Biochemist: Which surface of the target does this nanobody cover? The target is an X8 domain-containing protein from Mesangiospermae, possibly just one domain of it.

Target: MMSPNFPRILLLALSFHALMLQKSEGQFEEWCIADEQTPDDELQRAMDWACGKGGADCSKIQMNQPCYMPNTIRDHASYAFNDYYQKFKHKGATCYFNAAALITDLDPSQHSCKFDYLP

Starting nanobody: QVQLQESGGGLVQSGGSLRLSCAASRNDIIFKLMGWYRQAPGNQRELVASISYSGRPEYVDSVKGRFTISRDIAENTVYLQMNSLNPEDTAVYYCKGLGYRNEEPVRYWGKGTQVTVSS

Predicted complex (target, then binder):
């Protein structure tokens, strides 16, 4: 009699194997962050759109929230851009923001601020 | 199609140095971010260092202080100076470029160059 957990264990093993193969073929977890050359006024406008009509959850960059510090427009925009990108990338969203953003393979999380990656 | 071409790999003794280069075959894409990755036999490909368009480098901890990434924007080329090499640095090193085409991020990989560090 097979264990009721056998299909889940097999599915977990297959998922791990597929993830390992993706890394060997050059596919990595990616985040969307603010471009360093974009001026603050452009970042602010892009962030306002992302947090508003874009549908990013910007509650975590508010005062006393985990992603408030560092308190810079660039760091706040990076969080907003990534939340937008991760949520909607499979529905046509891109990491562009009129060239205010770029894709990175380096996890931008720091201290109390976690940048999500959603498969 | 843009091609990235690595060079500078080879065999070196422990403690030695190598300088890798990666040049784009065309200048029709401006890479916002370029990076070096490596893959040792039996392991996943991993990020080593990345550099932004303005020249701001990032390194993984295992190479900090030993490796230096730099780029020449005019020549559309990225470099990796590798000092104090040890056998654990043995791998195929790949160049990666990230840019934009038609408001979408695009990713290009080089074909790789072998670095072998003997004890």
């Amino acid at each position: 009699m097979m264990s009721p957990n056998f299909p889940r264990i097999l599915l977990l093993a297959l998922s791990f194997h597929a993830l390992m193969l993706q890394k060997s073929e050059g596919q990595f977890e990616e985040w969307c962050i603010a471009d360093e050359q974009t001026p603050d006024d452009e970042l602010q406008r892009a962030m306002d759109w992302a947090c508003g009509k874009g549908g990013a959850d910007c509650s975590k960059i508010q005062m006393n929230q985990p992603c408030y510090m560092p308190n810079t427009i660039r760091d706040h925009a990076s969080y907003a851009f990534n939340d937008y990108y991760q949520k909607f990338k499979h529905k046509g969203a891109t990491c562009y923001f009129n060239a205010a953003a770029l894709i990175t393979d380096l996890d931008p999380s720091q201290h109390s601020c976690k940048f999500d990656y959603l498969p | 199609q843009v091609q990235l071409q690595e060079s500078g790999g080879g065999l070196v003794q422990s403690g030695g140095s190598l300088r890798l280069s990666c040049a784009a075959s065309r200048n029709d894409i401006i890479f916002k971010l370029m990076g070096w990755y490596r893959q040792a036999p039996g392991n996943q490909r991993e990020l080593v260092a990345s550099i932004s368009y303005s020249g701001r480098p990032e390194y993984v901890d295992s190479v900090k202080g030993r490796f230096t990434i730099s780029r020449d924007i005019a020549e559309n080329t990225v470099y990796l100076q590798m000092n104090s090499l040890n056998p654990e640095d043995t791998a195929v090193y790949y160049c990666k470029g990230l840019g934009y085409r038609n408001e979408e991020p695009v990713r290009y990989w080089g074909k790789g160059t072998q670095v072998t560090v003997s004890s």

Structural biologist: Mostly loops, plus a short strand. The target presents acidic groups at E30, D35, E36 and D105, aromatic rings at F28 and Y96, and a hydrophobic stretch from A101 to I103, with L106 nearby. Numbering runs sequentially along each chain, without an antibody scheme. Every structure and outcome we discuss is computed, and none is measured.

Biochemist: What happens with S54D, in the binder's CDR2?

Structural biologist: That mutant scores far below the starting design. The serine hydrogen-bonds to the target's E36 and rests against E36 and Q37. With aspartate, the prediction finds no reliable binding arrangement. Placing one carboxylate beside another probably causes repulsion, so we keep the starting design.

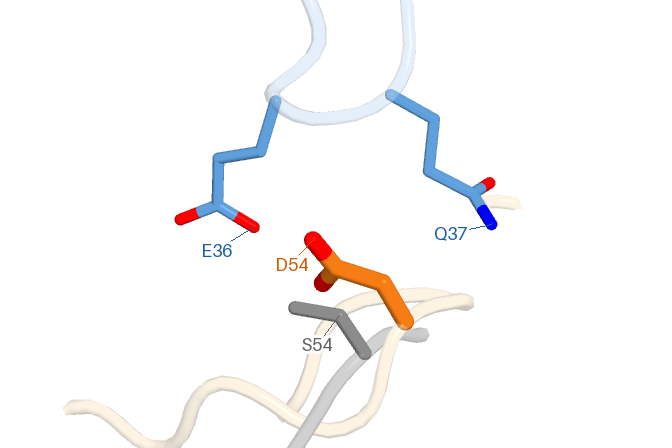
The binder's S54D edit beside target E36 and Q37, with the old side chain gray, the new one orange and target residues blue. Here and below, any dashes link polar atoms that lie close in one sampled model; a bond that most other predictions lack is treated as absent in the text.

Biochemist: And S54G, at the same position?

Structural biologist: It is predicted to boost binding, and it becomes the working design. Glycine gives up the hydrogen bond and only grazes the target's E36 and Q37. The binder also loses two salt bridges, from its R56 to E36 and its K96 to E30, while R56 comes near the target's like-charged R74. Those contacts don't explain a gain. Perhaps the loop sits more comfortably with glycine's small size and backbone freedom.

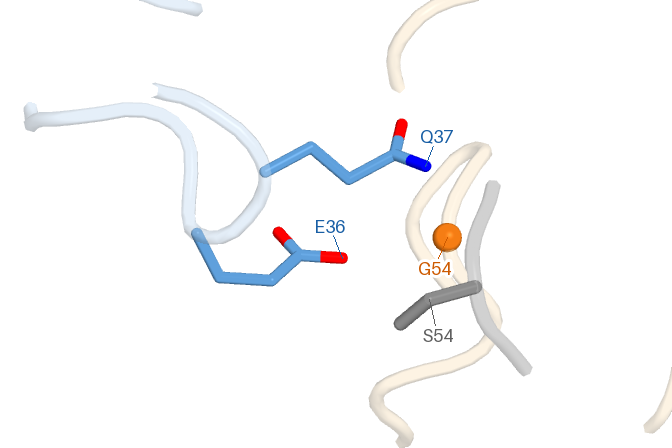
The binder's S54G edit beside target E36 and Q37.

Biochemist: How does K96R, in CDR3, compare?

Structural biologist: It scores below the working design, so lysine stays. Lysine forms a salt bridge with the target's D105, and arginine reaches both D105 and E30. The bulkier guanidinium group may fit less well, but the contacts show no clear cause. An extra salt bridge is evidently no guarantee of improvement.

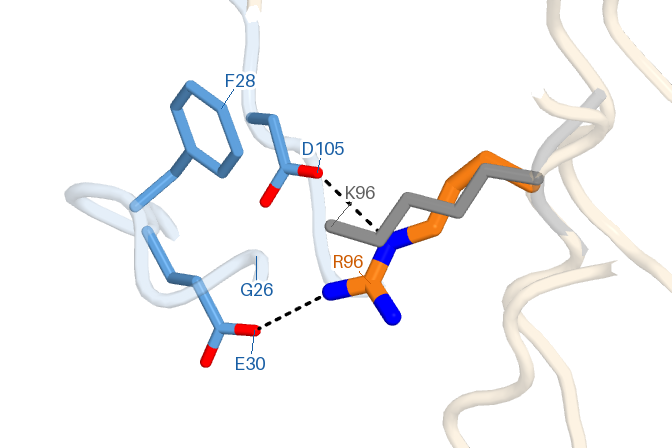
The binder's K96R edit with target G26, F28, E30 and D105.

Biochemist: What about R107A, further along CDR3?

Structural biologist: The prediction is that it diminishes binding. Arginine lies against the target's E30 and pairs with its charge, whereas alanine makes no lasting contact. The binder's P105 now meets the target's I103, but that apparently cannot replace the charge pair. We retain arginine.

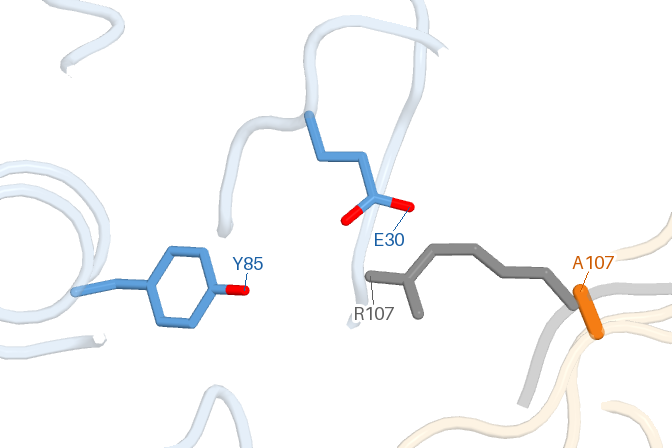
The binder's R107A edit with target E30 and Y85.

Biochemist: Suppose G54T in CDR2 comes together with E103L in CDR3.

Structural biologist: Together they score below the working design, and neither is kept. Threonine restores the hydrogen bond to the target's E36 and the packing against E36 and Q37. Leucine leans on the target's Y96, as the glutamate does. Elsewhere, the binder's Q39 gains a hydrogen bond to target S24, and its K96 regains E30. Losing glycine could be the cost, but this mutant cannot separate the two edits.

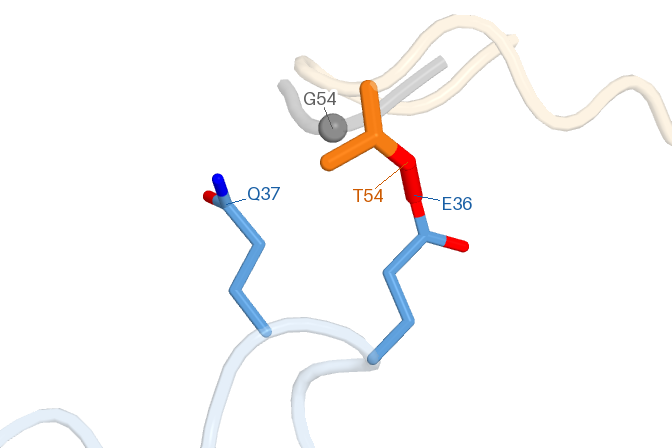
The binder's G54T edit beside target E36 and Q37.

Biochemist: What do L98Y and P105A do together in CDR3?

Structural biologist: This mutant scores far above the working design and replaces it. Leucine touches only the target's I103. Tyrosine keeps that contact, extends to the target's E30 and D105, and hydrogen-bonds to both. At binder position 105, proline has no stable contact, while alanine settles against I103. The binder's R107 loses its packing on E30.

A ring tipped with a hydroxyl plausibly suits a hydrophobic spot bordered by acids, and removing proline may let the loop adjust. Neither edit is tested alone, so the credit belongs to the pair.

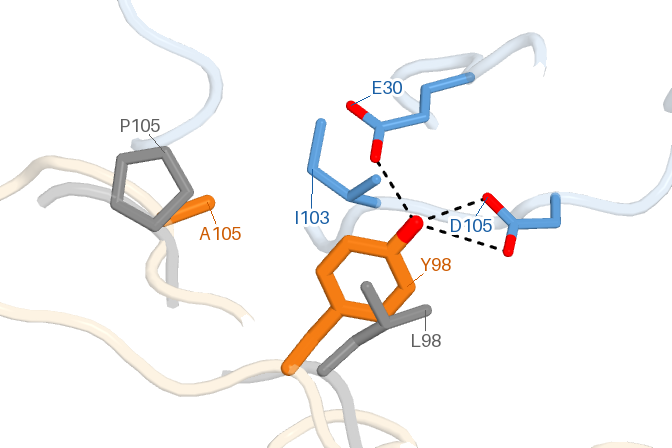
The binder's L98Y and P105A edits with target E30, I103 and D105.

Biochemist: Back in CDR2, how does E58A fare?

Structural biologist: It is predicted to diminish binding, so glutamate remains. The glutamate lies against the target's L106, which alanine scarcely reaches. A charged residue can still pack through its carbon chain, and shortening this one probably leaves the leucine less covered.

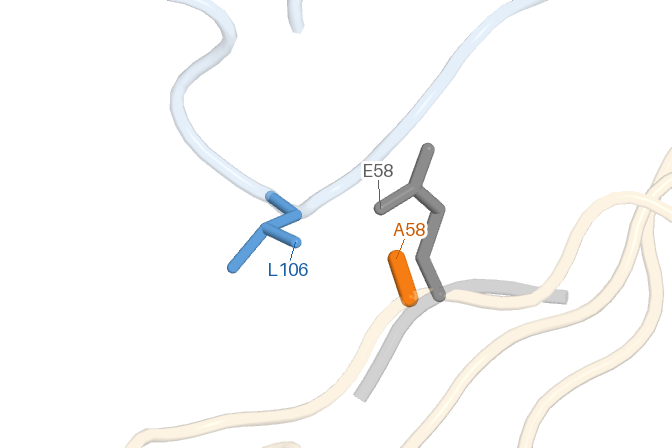
The binder's E58A edit beside target L106.

Biochemist: And R101A, in CDR3?

Structural biologist: That scores below the working design and is dropped. Neither arginine nor alanine holds a contact with the target, although the binder's K32 stops packing against target L102. The effect may be indirect, through the shape or charge of the loop, but the contacts leave it unexplained.

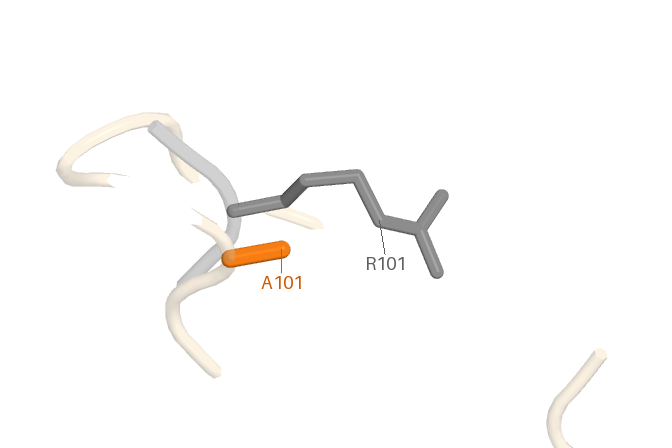
The binder's R101A edit, with no target residue close enough to be drawn.

Biochemist: What comes of combining G54S and E58Q in CDR2?

Structural biologist: The pair is predicted to diminish binding greatly, and we keep neither. Serine recovers its hydrogen bond to the target's E36 and its packing on E36 and Q37, while glutamine covers target L106 as glutamate does. The binder's R56 regains its salt bridge to E36, and its R107 adds contacts with target E30 and Y85. However, binder K32 loses a hydrogen bond to the backbone of target A99. The drop fits the earlier preference for glycine over serine, though removing the charge at binder position 58 may contribute.

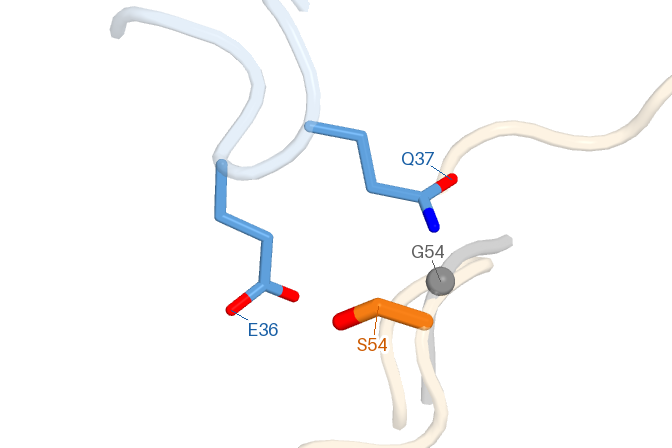
The binder's G54S edit beside target E36 and Q37.

Biochemist: And if G54S is paired with K32I, in CDR1?

Structural biologist: That mutant falls far below the working design, which stands. The lysine forms a salt bridge with the target's D35, hydrogen-bonds to the A99 backbone and packs against L102. In the mutant, no dependable placement emerges for the binder, so there are no new contacts to read. Isoleucine cannot supply either polar interaction, which is a likely cause, but the serine may share responsibility.

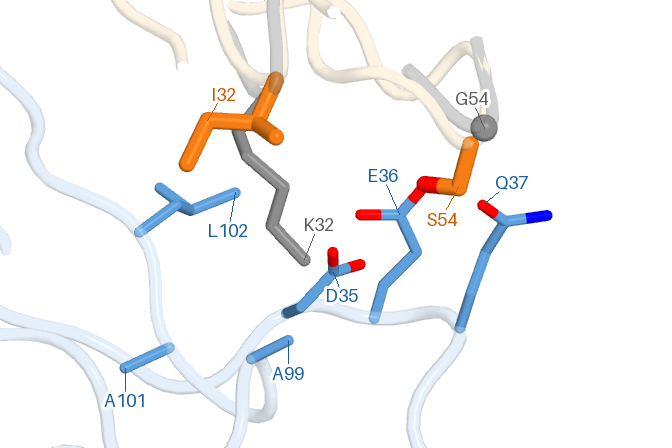
The binder's K32I and G54S edits, laid onto the earlier design's pose, with target D35, E36, Q37, A99, A101 and L102.

Biochemist: What does G99V do in CDR3?

Structural biologist: It scores above the working design and is carried forward. Neither glycine nor valine keeps a contact with the target, but the surroundings change. The binder's Y98 gains a hydrogen bond to the backbone of target I103 and lets go of E30, while binder L33 leaves target T104. My inference is that the branched valine restricts the loop and repositions the neighboring tyrosine.

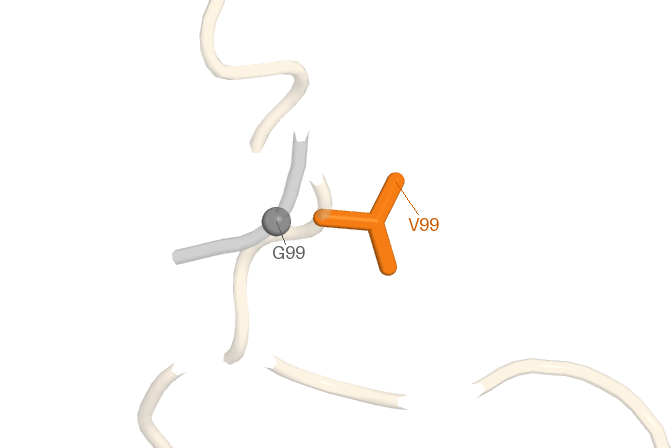
The binder's G99V edit, with no target residue close enough to be drawn.

Biochemist: How about S52T with G54S, both in CDR2?

Structural biologist: They are predicted to diminish binding, so both are set aside. Threonine keeps the serine's hydrogen bond to the target's E36 and adds packing there. In the working design, binder G54 now makes a backbone hydrogen bond to target Q37. Serine trades that for a bond to E36 and packing on Q37. This again fits a preference for glycine, and leaves the threonine's own effect unknown.

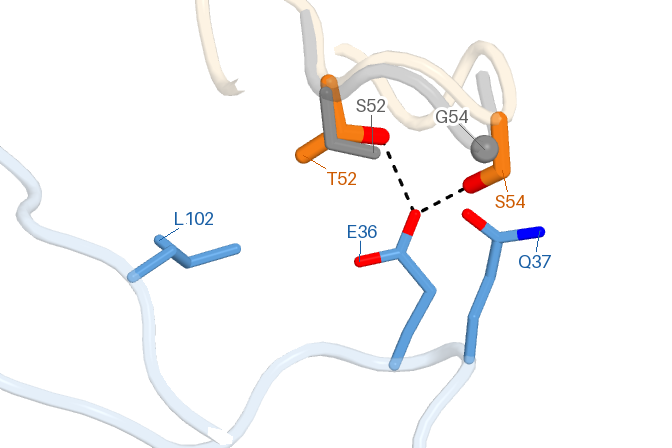
The binder's S52T and G54S edits with target E36, Q37 and L102.

Biochemist: What is the result of Y100F, in CDR3?

Structural biologist: It scores about level with the working design, which keeps tyrosine. Both rings pack against the target's C95 and Y96, but only tyrosine hydrogen-bonds to the backbone of target C95 and A101. In the mutant, the binder's K32 picks up a bond to that A101 backbone. The hydroxyl seems dispensable, perhaps because the ring does most of the work or because the lysine compensates.

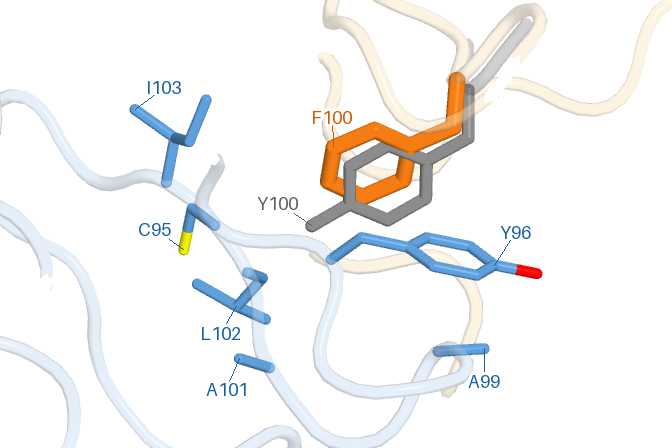
The binder's Y100F edit with target C95, Y96, A99, A101, L102 and I103.

Biochemist: And L33T, in CDR1?

Structural biologist: Here the edit is predicted to diminish binding, and leucine stays. Leucine only brushes the target's I103, and threonine brushes L102 and I103. The binder's E58 also gains a hydrogen bond to target T104. Such light contacts explain little, though a polar side chain may be less suited to this hydrophobic strand.

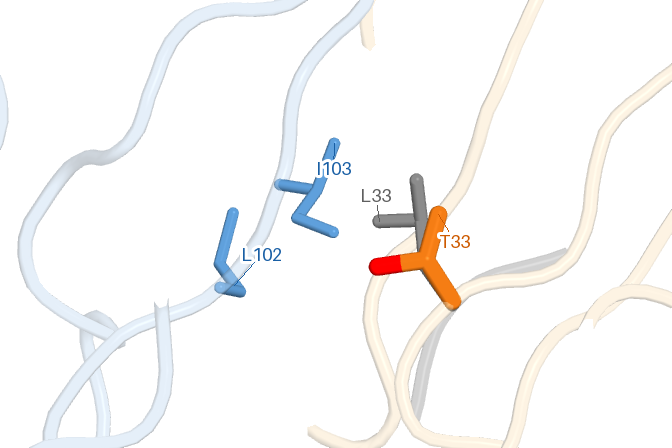
The binder's L33T edit beside target L102 and I103.

Biochemist: Returning to CDR3, what about K96H?

Structural biologist: Predicted binding is essentially unchanged, and the working design stays as it is. Histidine loses the lysine's salt bridge to the target's D105 and makes no persistent contact. The binder's R107 takes over D105, while its G54 and E58 gain hydrogen bonds to target E36 and T104. So this lysine appears replaceable, possibly because another positive group can serve the same acid.

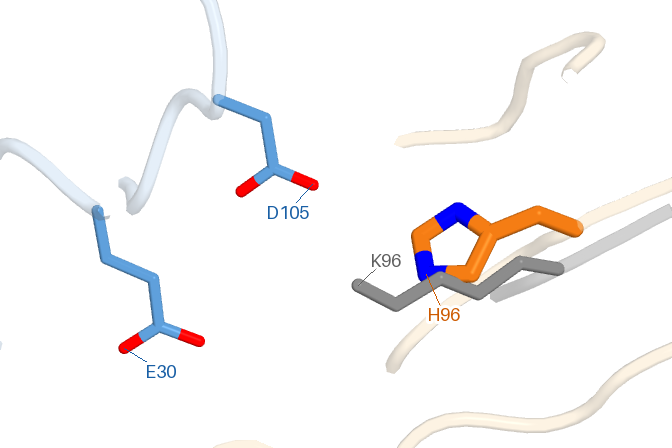
The binder's K96H edit with target E30 and D105.

Biochemist: How does Y59I, in CDR2, turn out?

Structural biologist: It scores roughly the same as the working design and is not adopted. Tyrosine just skims the target's L106, and isoleucine makes no regular contact. Binder G54 loses its backbone hydrogen bond to target Q37, with no evident cost. Position 59 seems peripheral to the interface.

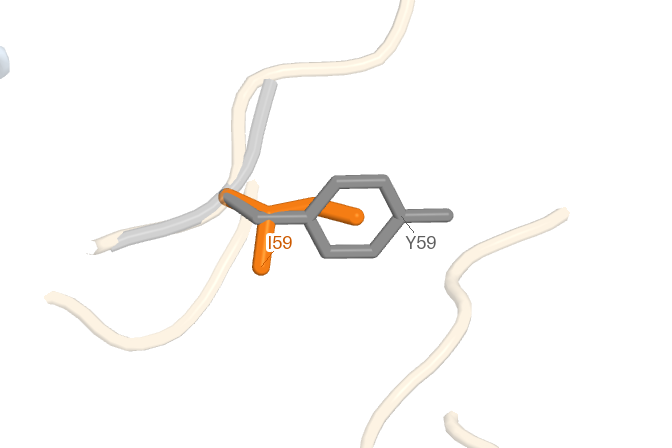
The binder's Y59I edit, with no target residue close enough to be drawn.

Biochemist: Which design is best overall?

Structural biologist: The one carrying S54G, L98Y, G99V and P105A. It scores far above the starting design, and its interface is predicted with confidence.

Final nanobody: QVQLQESGGGLVQSGGSLRLSCAASRNDIIFKLMGWYRQAPGNQRELVASISYGGRPEYVDSVKGRFTISRDIAENTVYLQMNSLNPEDTAVYYCKGYVYRNEEAVRYWGKGTQVTVSS

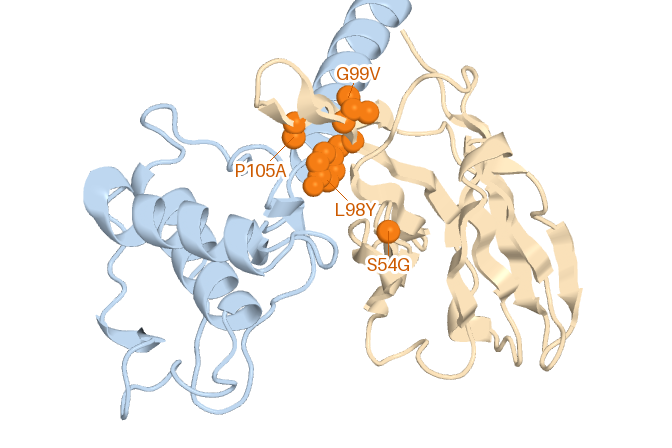
The final complex, with the target pale blue, the binder pale orange and the side chains that differ from the start as orange spheres.

Biochemist: So what does this target want from a binder?

Structural biologist: The predictions favor positive side chains facing its acids: binder K32 at target D35, R107 at E30, and K96 at D105, although histidine is tolerated at 96. They favor an aromatic ring at binder position 100, against target C95 and Y96. Binder Y98, introduced with A105, suits target I103, and valine at 99 seems to help indirectly.

Near target E36 and Q37, they favor glycine at binder position 54, with S52 supplying a hydrogen bond. Binder position 58 appears to need enough length to cover target L106. In the framework, binder Y37, R45 and W109 cover target F28, and L47 meets D105 and L106, though no edit tests these.

The predictions argue against an acid at binder position 54, arginine at 96, threonine at 33, and alanine at 58, 101 or 107. They also caution against adding contacts for their own sake, since several mutants gain hydrogen bonds or salt bridges and still score below the working design.